# Side-Chain Replacements in a Nanobody against an *Achromobacter* Response Regulator

The target is a response regulator from *Achromobacter*, shown here as a sequence that may be a single domain of the protein.

Target sequence: MTDQPLTQCKPTAVLVVEDDETARWLIAELLDQAGYLVSQAGNADEALRCLRDHADIRAIITDIEMPGTMNGFEMALQVKAERPHLVFMITSGRRCHGAHQLPIGMVFGLKPWAPDDMLAILGSLLLGSPAQS

Starting nanobody, numbered sequentially from its first residue: EVQLVESGGGLVQPGGSLRLSCAASGFTFSYYAMSWVRQAPGKGLEWVSYISGSSSRINYADSVKGRFTISRDNSKNTLYLQMNSLRAEDTASYYCARFSLLKYGLDVWGQGTLVTVSS

Here is the predicted structure of the unmutated complex.
Amino acid sequence: MTDQPLTQCKPTAVLVVEDDETARWLIAELLDQAGYLVSQAGNADEALRCLRDHADIRAIITDIEMPGTMNGFEMALQVKAERPHLVFMITSGRRCHGAHQLPIGMVFGLKPWAPDDMLAILGSLLLGSPAQS
Amino acid sequence: EVQLVESGGGLVQPGGSLRLSCAASGFTFSYYAMSWVRQAPGKGLEWVSYISGSSSRINYADSVKGRFTISRDNSKNTLYLQMNSLRAEDTASYYCARFSLLKYGLDVWGQGTLVTVSS
Repeated sequence: MTDQPLTQCKPTAVLVVEDDETARWLIAELLDQAGYLVSQAGNADEALRCLRDHADIRAIITDIEMPGTMNGFEMALQVKAERPHLVFMITSGRRCHGAHQLPIGMVFGLKPWAPDDMLAILGSLLLGSPAQS
Repeated sequence: EVQLVESGGGLVQPGGSLRLSCAASGFTFSYYAMSWVRQAPGKGLEWVSYISGSSSRINYADSVKGRFTISRDNSKNTLYLQMNSLRAEDTASYYCARFSLLKYGLDVWGQGTLVTVSS
């Protein structure tokens, strides 16, 4: 009946969405070595299933250019609207010169991310986001 | 409170046209994919059309392709269905519905607007 409270923080759960298996594995390894609990998805459908199965995911690193019923940017915006506490790092292989403002907790960057920049930006997003859902 | 309110239904002759509207409130409309669904009297629900948040992706049921056009105006929080070349079999209550990615289904529905196609 009585559970002792854990004295250590649970690792922050993150999801990597990338269709290139090698790139996906390398990003996941980087994040794992940094202490994150990492889930992987190769496409938008897998990513959405993972999100449905794992309510504790706090961050998504995703490519904007994925096949599916909506583009990766539309998916990210709707997922953010449905789970406002999620933070997003959205990547693209091309420049995006939008007049749009991204919601708080989202950043956009050109591929490839430098590993140290990826980790620093992710950490900043997680600190700046409301923790409770 | 999340609400969807349809309007524009009515009586129309075969071959005629109607434009349905759906006013959305209580949520960020532009972030959500939307659908039209209809129910003929005494029948089950039939999906009619889908539009993604930015309108980058649009789909229709085979029964309405070439005759119906879904659109949205995100600045007015309004979804539309332009129905042309109406037929008796299009007689139904038409519902505006919001799609939830994380619940995998339509999670918010309007009250419906009745379209009757009759000579």

The structures discussed here, and the direction of every change in binding, are computational predictions that no measurement has confirmed.

## Tyr31→Thr with Leu101→Asn

Flagging Tyr31→Thr and Leu101→Asn together: predicted to be far looser than the starting design, which remains the running best. In that design, Tyr31 in CDR1 packs against target Leu77, Ala81 and Pro103. Leu101 in CDR3 lies against target Leu48, Met75 and Gln78, while its backbone hydrogen-bonds to target Arg52 and Glu82. With both replacements the model finds no reliable placement for the binder, so no new contacts can be read. A plausible inference is that two smaller or more polar side chains give up too much nonpolar contact, but the pair does not show which loss matters more.

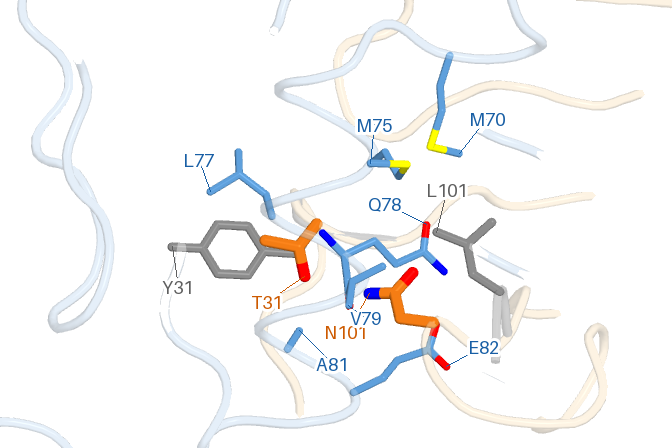
Close-up of Tyr31→Thr and Leu101→Asn, with the variant laid onto the earlier design's pose; the old side chains are gray, the new ones orange and the target's residues, including Leu77, Gln78, Ala81 and Glu82, blue. Here and below, any dashes link polar atoms that lie close in one sampled model; the text goes by what most predictions agree on, which may be fewer bonds.

## Ser54→Thr with Ser56→Asp

The variant carrying Ser54→Thr and Ser56→Asp is classed, by prediction, as affinity-reducing, and the starting design is retained. Both positions are in CDR2 and face target Glu74. Ser54 originally meets that glutamate through packing and through hydrogen bonds from both its backbone and its side chain; Thr54 keeps only the side-chain hydrogen bond. Ser56 also hydrogen-bonds to Glu74, whereas Asp56 places a second negative charge close to it. Binder Arg57 gains a hydrogen bond to the backbone of target Thr69, evidently without compensating. Repulsion between Asp56 and Glu74 probably contributes, although the two replacements are not separated.

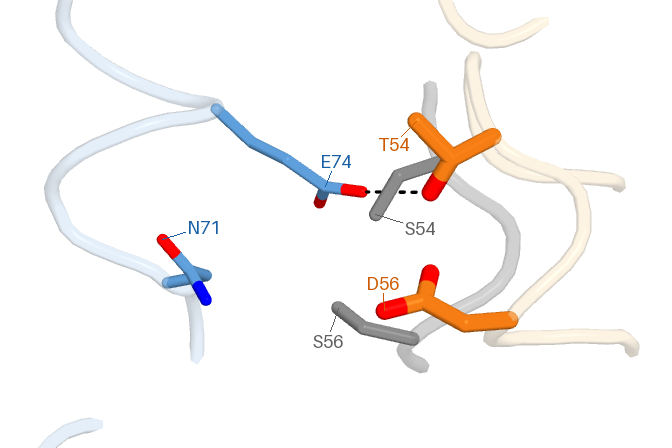
Close-up of Ser54→Thr and Ser56→Asp, with target Asn71 and Glu74.

## Ala33→Leu with Ser100→Lys

For this binder, Ala33→Leu and Ser100→Lys are together predicted to be binding-neutral, so the starting design stays in place. Leu33, in CDR1, keeps the backbone hydrogen bond to target Gln78 and adds packing on target Met70. In CDR3, Ser100 hydrogen-bonds to target Glu82, while Lys100 packs against it instead. Binder Arg57 also gains hydrogen bonds to the backbones of target Met66 and Gly68. Against these gains, binder Tyr32 loses its packing on Glu82 and binder Leu101 its packing on Met75. Gains and losses may roughly cancel.

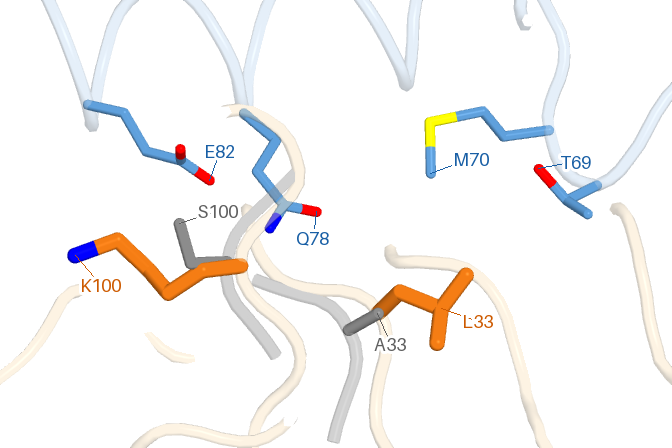
Close-up of Ala33→Leu and Ser100→Lys, with target Thr69, Met70, Gln78 and Glu82.

## Ser54→Leu with Phe99→Tyr

The Ser54→Leu, Phe99→Tyr form of the binder is predicted to grip the target more tightly, and it becomes the running best. Leu54 gives up the side-chain hydrogen bond to target Glu74 but keeps the backbone one, and it now packs on target Phe73 as well as Glu74. Tyr99 makes the same backbone hydrogen bond to target Gln78 that Phe99 made. Elsewhere in CDR2, the Tyr50 side chain hydrogen-bonds to the backbone of target Thr69, Ser52 packs on Met70, and the Ser55 backbone hydrogen-bonds to Glu74. The nonpolar contact between Leu54 and Phe73 is a likely contributor, though Phe99→Tyr cannot be excluded.

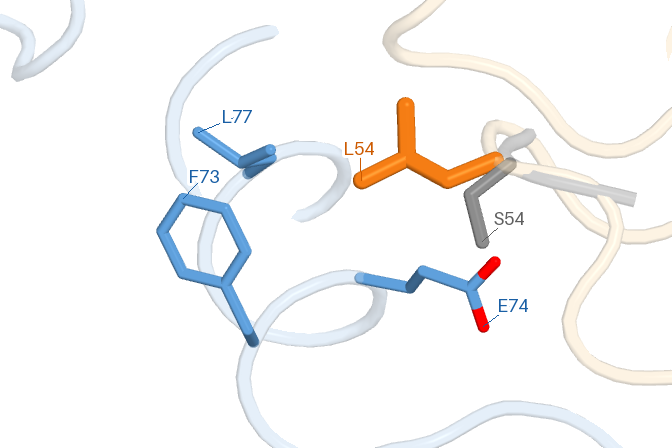
Close-up of Ser54→Leu, with target Phe73, Glu74 and Leu77.

## Tyr31→Arg with Leu54→Ala

Bearing Tyr31→Arg and Leu54→Ala, the binder is predicted to bind the target less strongly than the running best, which is kept. Tyr31 packs on target Leu77 and Ala81; Arg31 retains only Ala81. Ala54 preserves the backbone hydrogen bond to target Glu74 and some packing on it, but no longer reaches Phe73. The CDR2 contacts made by Tyr50 with Thr69, Ser52 with Met70 and the Ser55 backbone with Glu74 disappear too. The simplest inference is a loss of nonpolar contact at both positions, with the share of each left open.

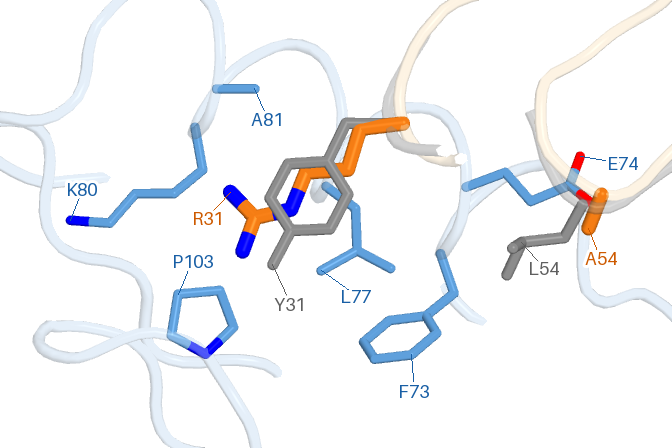
Close-up of Tyr31→Arg and Leu54→Ala, with target residues including Phe73, Glu74, Leu77 and Ala81.

## Tyr50→Phe with Tyr99→Ile

Tyr50→Phe and Tyr99→Ile together likely leave complex formation unaffected, according to the prediction, and the running best does not change. Tyr50 packs on target Thr69 and its side chain hydrogen-bonds to that residue's backbone; Phe50, lacking the hydroxyl, has no lasting contact with the target. Ile99 keeps the backbone hydrogen bond to target Gln78. Binder Leu102 gains packing on Val79, while Ser52 loses Met70 and Leu101 loses Met75. Position 99 seems to act mainly through its backbone, which would explain why its side chain can vary.

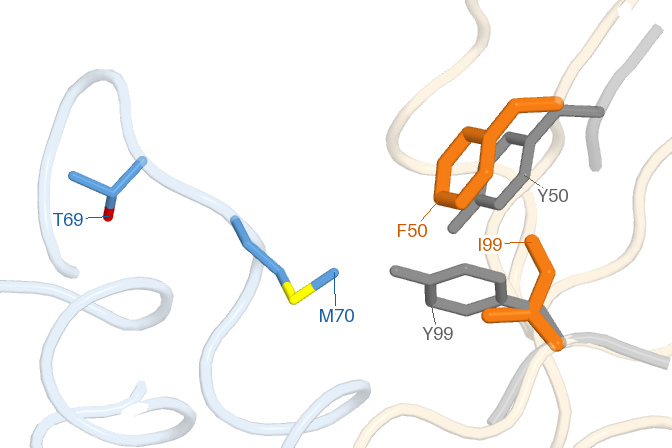
Close-up of Tyr50→Phe and Tyr99→Ile, with target Thr69 and Met70.

## Tyr32→Asp with Leu101→Tyr

Flagging Tyr32→Asp and Leu101→Tyr: probably far looser than the running best, by prediction, and not carried forward. Tyr32 in CDR1 packs on target Gln78, Ala81 and Glu82. Leu101 packs on Leu48, Met70, Met75 and Gln78, with backbone hydrogen bonds to Arg52 and Glu82. The double variant has no dependable bound arrangement, so neither new residue can be assigned contacts. Asp32 would bring negative charge to a site beside Glu82, which may be unfavorable; the bulk of Tyr101 is an equally open explanation.

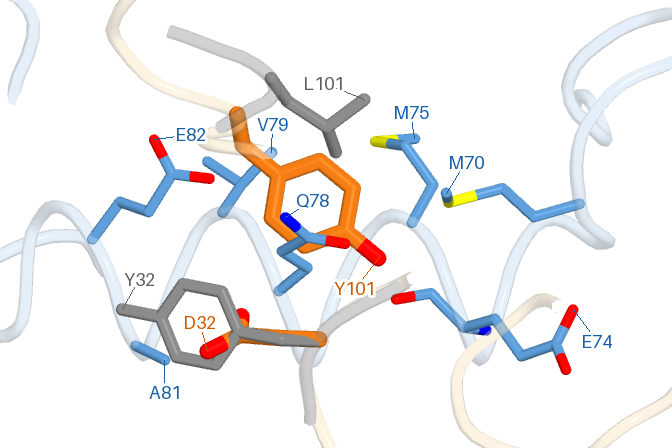
Close-up of Tyr32→Asp and Leu101→Tyr, with the variant laid onto the earlier design's pose and target residues including Met70, Gln78, Ala81 and Glu82.

## Tyr32→Lys with Leu101→Val

The variant with Tyr32→Lys and Leu101→Val is classified as affinity-reducing in the computed comparison, and the running best stands. Lys32 forms a salt bridge with target Glu82 and still packs on Gln78, but loses the packing on Ala81. Val101 retains both backbone hydrogen bonds, to Arg52 and Glu82, and the packing on Leu48, Met70 and Gln78. It exchanges Met75 for Val79. The new salt bridge evidently does not offset the other changes; a reasonable inference is that the lost aromatic surface at position 32 costs more than the added charge returns, unless the shorter Val101 is responsible.

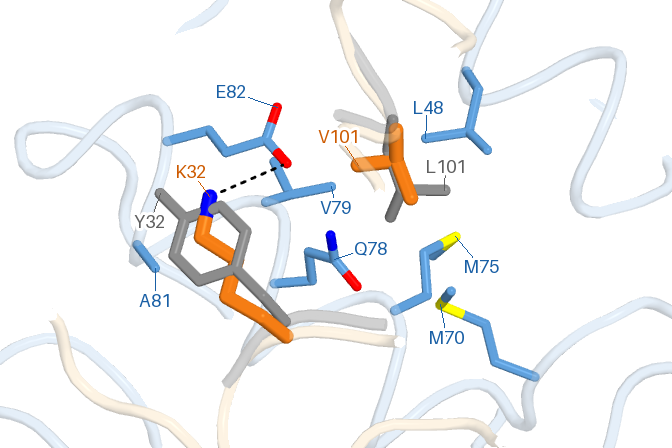
Close-up of Tyr32→Lys and Leu101→Val, with target residues including Leu48, Met75, Val79, Ala81 and Glu82.

## Tyr104→Pro

For this binder, Tyr104→Pro is predicted to help binding, and the proline is carried forward in the new running best. Position 104 is in CDR3, where both tyrosine and proline pack on target Arg52. The only other listed change is in CDR2: the side chain of binder Arg57 gains a hydrogen bond to the backbone of target Met66. Because this replacement stands alone, the predicted gain belongs to it. The contacts do not clearly explain it, but they do show that an aromatic ring is unnecessary for packing on Arg52.

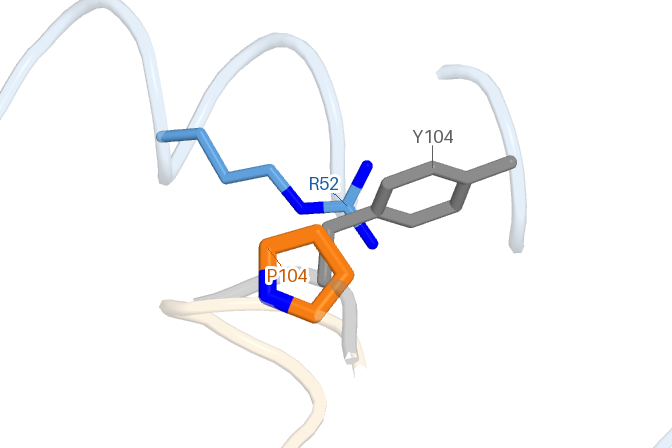
Close-up of Tyr104→Pro, with target Arg52.

## Ala33→Met with Ser100→Leu

The Ala33→Met, Ser100→Leu form of the binder is predicted to grip the target more tightly and replaces the previous running best. Met33 makes the same backbone hydrogen bond to target Gln78 as Ala33, with no additional side-chain contact listed. Ser100 had hydrogen-bonded to target Glu82; Leu100 packs on that residue instead. The packing may draw on the nonpolar part of the glutamate side chain, so losing the polar contact need not be costly. The two replacements arrive together, and the improvement cannot yet be divided between them.

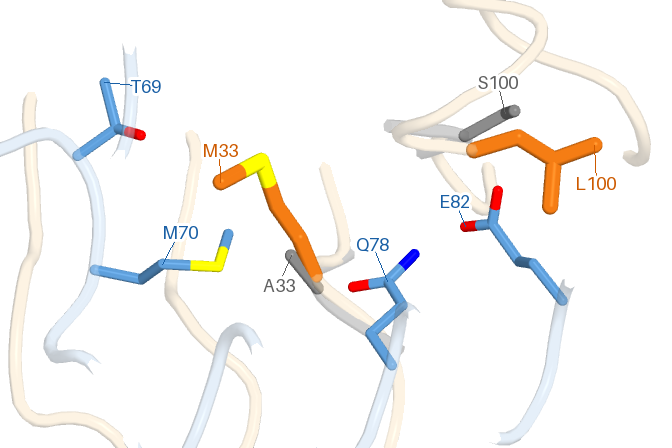
Close-up of Ala33→Met and Ser100→Leu, with target Thr69, Met70, Gln78 and Glu82.

## Gly53→Ala with Ser56→Lys

Bearing Gly53→Ala and Ser56→Lys, the binder is predicted to bind the target less strongly, and the running best is kept. Residue 53 only grazes target Glu74 in either form. Ser56 hydrogen-bonds to Glu74 through both backbone and side chain; Lys56 keeps the backbone bond and packs on the glutamate, with no salt bridge listed. Binder Leu54 gains packing on Leu77, while binder Ser52 loses its packing on Met70. Opposite charge would ordinarily favor lysine near glutamate, so the contacts leave the predicted loss without a clear explanation.

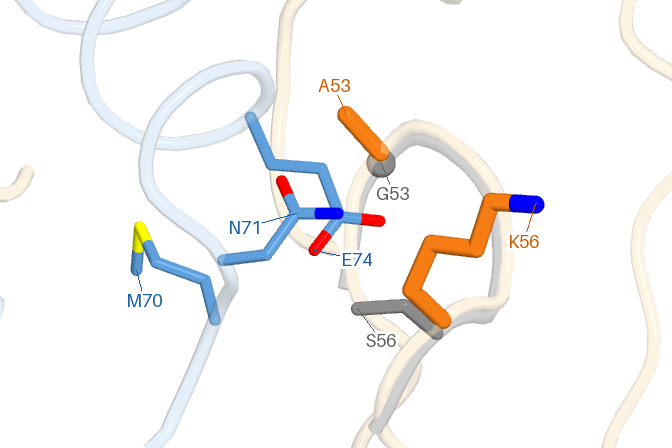
Close-up of Gly53→Ala and Ser56→Lys, with target Met70, Asn71 and Glu74.

## Leu101→Met with Leu102→Lys

Leu101→Met and Leu102→Lys together likely disfavor complex formation, with a large predicted loss, and the running best is retained. Leu101 packs on target Leu48, Met70 and Gln78, and Leu102 on Leu51, Val79, Glu82 and Arg83; their backbones hydrogen-bond to Arg52 and Glu82. The variant is modelled on a different part of the target. There, Met101 packs on Leu26, Ile27, Leu30, Trp113 and Pro115 and shares a backbone hydrogen bond with Trp113. Lys102 forms salt bridges with Glu18 and Asp63 but lies close to the like-charged Lys111. Placing a charged lysine where Leu102 had nonpolar neighbors may have undermined the original arrangement, though Met101 could also contribute.

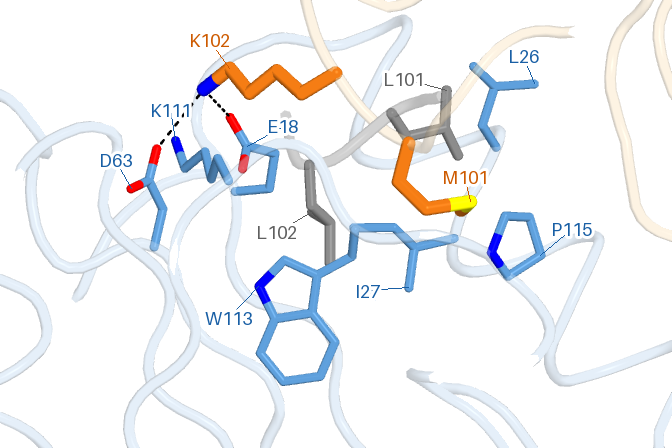
Close-up of Leu101→Met and Leu102→Lys, with the old binder laid onto the new pose and target residues including Glu18, Asp63, Lys111 and Trp113.

## Ser52→Lys with Leu102→Tyr

Flagging Ser52→Lys and Leu102→Tyr: probably far looser than the running best, again by prediction, and set aside. Ser52 in CDR2 packs on target Met70 and hydrogen-bonds to Glu74. Leu102 packs on Leu51, Val79, Glu82 and Arg83 and makes a backbone hydrogen bond to Glu82. The model does not settle on a bound arrangement for the pair. Both new side chains are larger than those they replace, so crowding is a plausible inference, but neither position is tested separately.

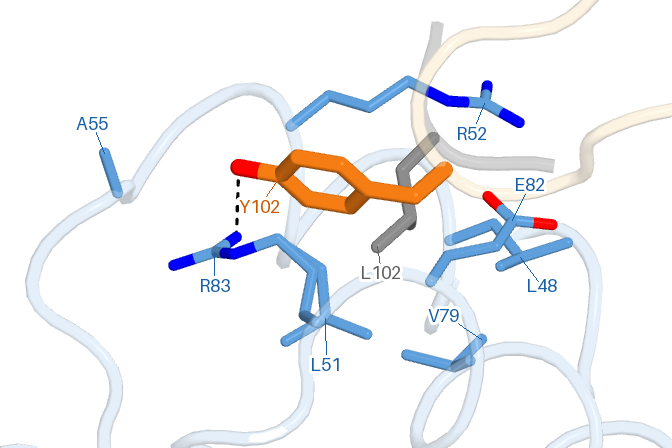
Close-up of Leu102→Tyr, with target residues including Leu51, Arg52, Val79, Glu82 and Arg83.

## Tyr31→Met with Leu101→Asn

The variant combining Tyr31→Met and Leu101→Asn is classified as strongly affinity-reducing, on prediction alone, and the running best remains. Tyr31 packs on target Leu77 and Ala81. Leu101 contributes packing on Leu48, Met70 and Gln78 and backbone hydrogen bonds to Arg52 and Glu82. Once more, no trustworthy bound arrangement emerges. Asn101 also accompanied Tyr31→Thr in an earlier large predicted loss, so its polarity is a reasonable suspect. Tyr31 was replaced both times, however, and Asn101 has not been isolated.

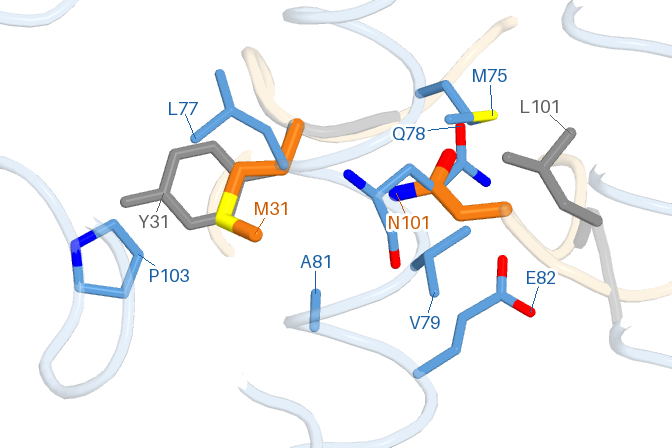
Close-up of Tyr31→Met and Leu101→Asn, with the variant laid onto the earlier design's pose and target residues including Leu77, Gln78, Ala81 and Glu82.

## Arg57→Tyr

For this binder, Arg57→Tyr on its own is predicted to be binding-neutral, and the running best keeps its arginine. The Arg57 side chain, in CDR2, hydrogen-bonds to the backbones of target Met66 and Gly68 and packs on Thr69 and Met70. Tyr57 loses the hydrogen bonds but preserves the packing, while neighboring binder Tyr50 no longer packs on Thr69. The retained packing may be enough to hold the balance.

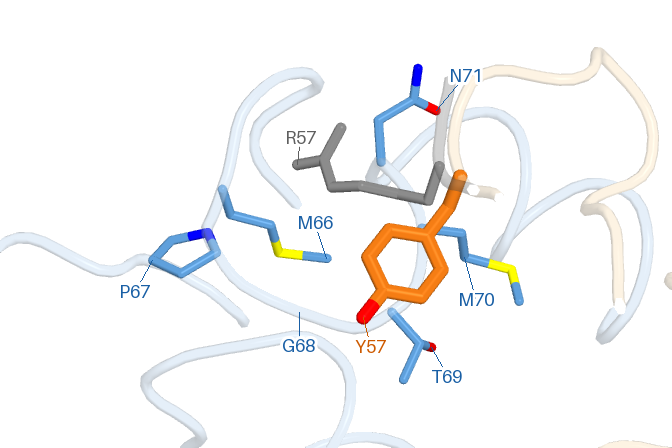
Close-up of Arg57→Tyr, with target residues including Met66, Gly68, Thr69 and Met70.

## Met33→Ala with Arg57→Tyr

The Met33→Ala, Arg57→Tyr form of the binder is predicted to grip the target less tightly, so the running best retains Met33 and Arg57. Ala33 still makes the backbone hydrogen bond to target Gln78. Tyr57 packs on Thr69 but not Met70, and the hydrogen bonds from Arg57 to the backbones of Met66 and Gly68 are gone. Since Arg57→Tyr alone is predicted to be neutral, the loss points to Met33→Ala. The larger nonpolar methionine appears to be preferred, although its direct contacts do not show why.

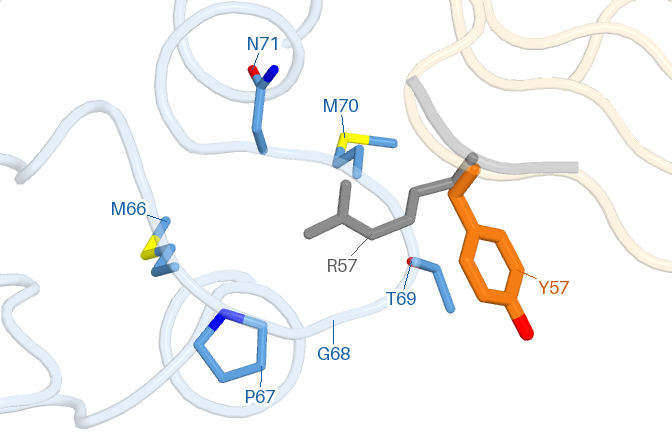
Close-up of Arg57→Tyr, with target residues including Met66, Gly68, Thr69 and Met70.

## Gly53→Pro with Ser56→Gln

Bearing Gly53→Pro and Ser56→Gln, the binder is predicted to bind the target with unchanged strength, and the running best stays as it is. Pro53 packs on target Met70 and Glu74, where Gly53 had only marginal contact. Gln56 keeps the backbone hydrogen bond to Glu74 but replaces the side-chain hydrogen bond with packing. Binder Leu54 also gains contact with Leu77. The added packing may balance the lost hydrogen bond.

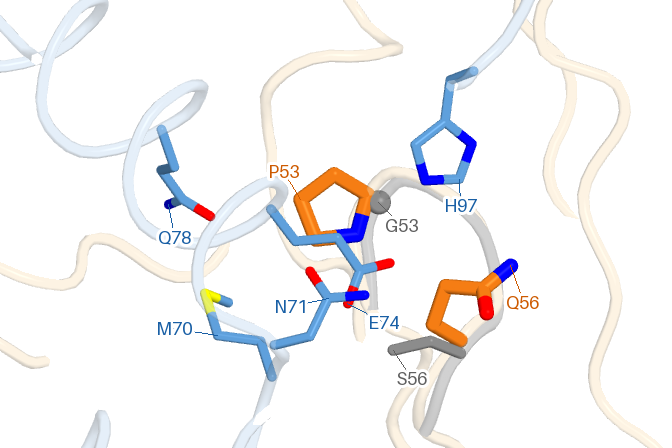
Close-up of Gly53→Pro and Ser56→Gln, with target residues including Met70, Asn71 and Glu74.

## Arg57→Tyr with Gly105→Glu

Arg57→Tyr and Gly105→Glu together likely favor complex formation, by prediction, and both enter the running best. Tyr57 again packs on target Thr69 and Met70 without the arginine's hydrogen bonds, and binder Tyr50 again loses Thr69. Binder Ser56 gains a hydrogen bond to Asn71. Neither Gly105 nor Glu105, in CDR3, has a lasting target contact. With Arg57→Tyr neutral by itself, the gain points to Glu105 or to the combination. The contacts do not settle the matter; longer-range attraction between Glu105 and positively charged target Arg52, which neighboring Pro104 touches, is one possibility.

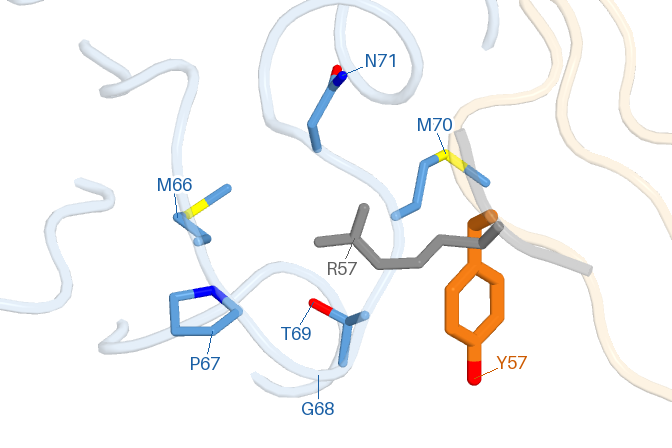
Close-up of Arg57→Tyr, with target residues including Met66, Gly68, Thr69 and Met70.

## The final design

The last variant is the best overall, and it is predicted to bind far better than the starting design. It combines Ala33→Met, Ser54→Leu, Arg57→Tyr, Phe99→Tyr, Ser100→Leu, Tyr104→Pro and Gly105→Glu.

Final nanobody sequence: EVQLVESGGGLVQPGGSLRLSCAASGFTFSYYMMSWVRQAPGKGLEWVSYISGLSSYINYADSVKGRFTISRDNSKNTLYLQMNSLRAEDTASYYCARYLLLKPELDVWGQGTLVTVSS

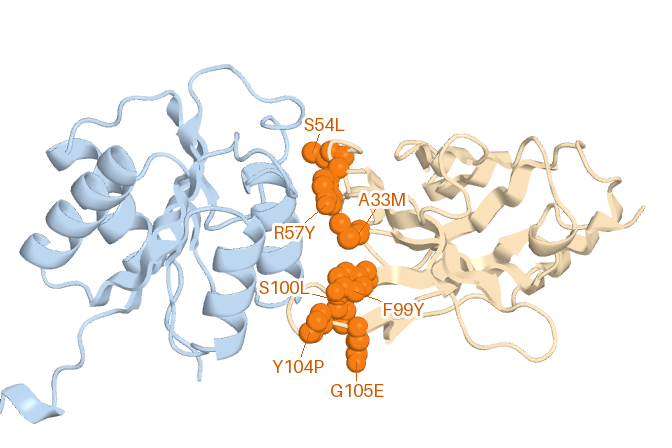
The whole final complex, with the target pale blue, the binder pale orange and the side chains that differ from the start shown as orange spheres.

## What this target wants from a binder

The predictions favor a nonpolar CDR3 core. Binder Leu101 packs on target Leu48, Met70 and Gln78, and Leu102 on Leu51, Val79, Glu82 and Arg83, while their backbones hydrogen-bond to Arg52 and Glu82. Every tested replacement at either position falls in a losing variant, including polar, charged, bulky and even conservative ones. All came in pairs, so the individual costs remain uncertain, but keeping both leucines is the safer choice.

In CDR1, the predictions favor Tyr31 against Leu77 and Ala81, and Tyr32 against Gln78 and Ala81. Replacements at both positions appear only in losing pairs. Even a salt bridge from Lys32 to Glu82 does not rescue its variant, and Asp32 is best avoided near that glutamate. Methionine is preferred to alanine at position 33, the comparison supported by the neutral result for Arg57→Tyr alone.

In CDR2, Glu74 is the central partner. Leucine at position 54 is favored for packing there and on Phe73; threonine and alanine occur in weaker variants. Small, uncharged Ser56 suits the same region. Aspartate and lysine appear in losing pairs, while glutamine is tolerated alongside Pro53. Ser52 is also worth keeping, with the caution that Lys52 was tested only beside Leu102→Tyr.

Other positions allow more freedom. Residue 99 works through its backbone hydrogen bond to Gln78, and the Tyr50 hydroxyl seems dispensable. Position 57 accepts arginine or tyrosine if packing near Thr69 and Met70 is maintained. Leu100 packs suitably on Glu82, though its separate benefit is unproven. Pro104 has the clearest individual support, while Glu105 is promising but unexplained. Overall, the predictions favor preserving the nonpolar core and the backbone hydrogen bonds, and avoiding added negative charge beside Glu74 or Glu82.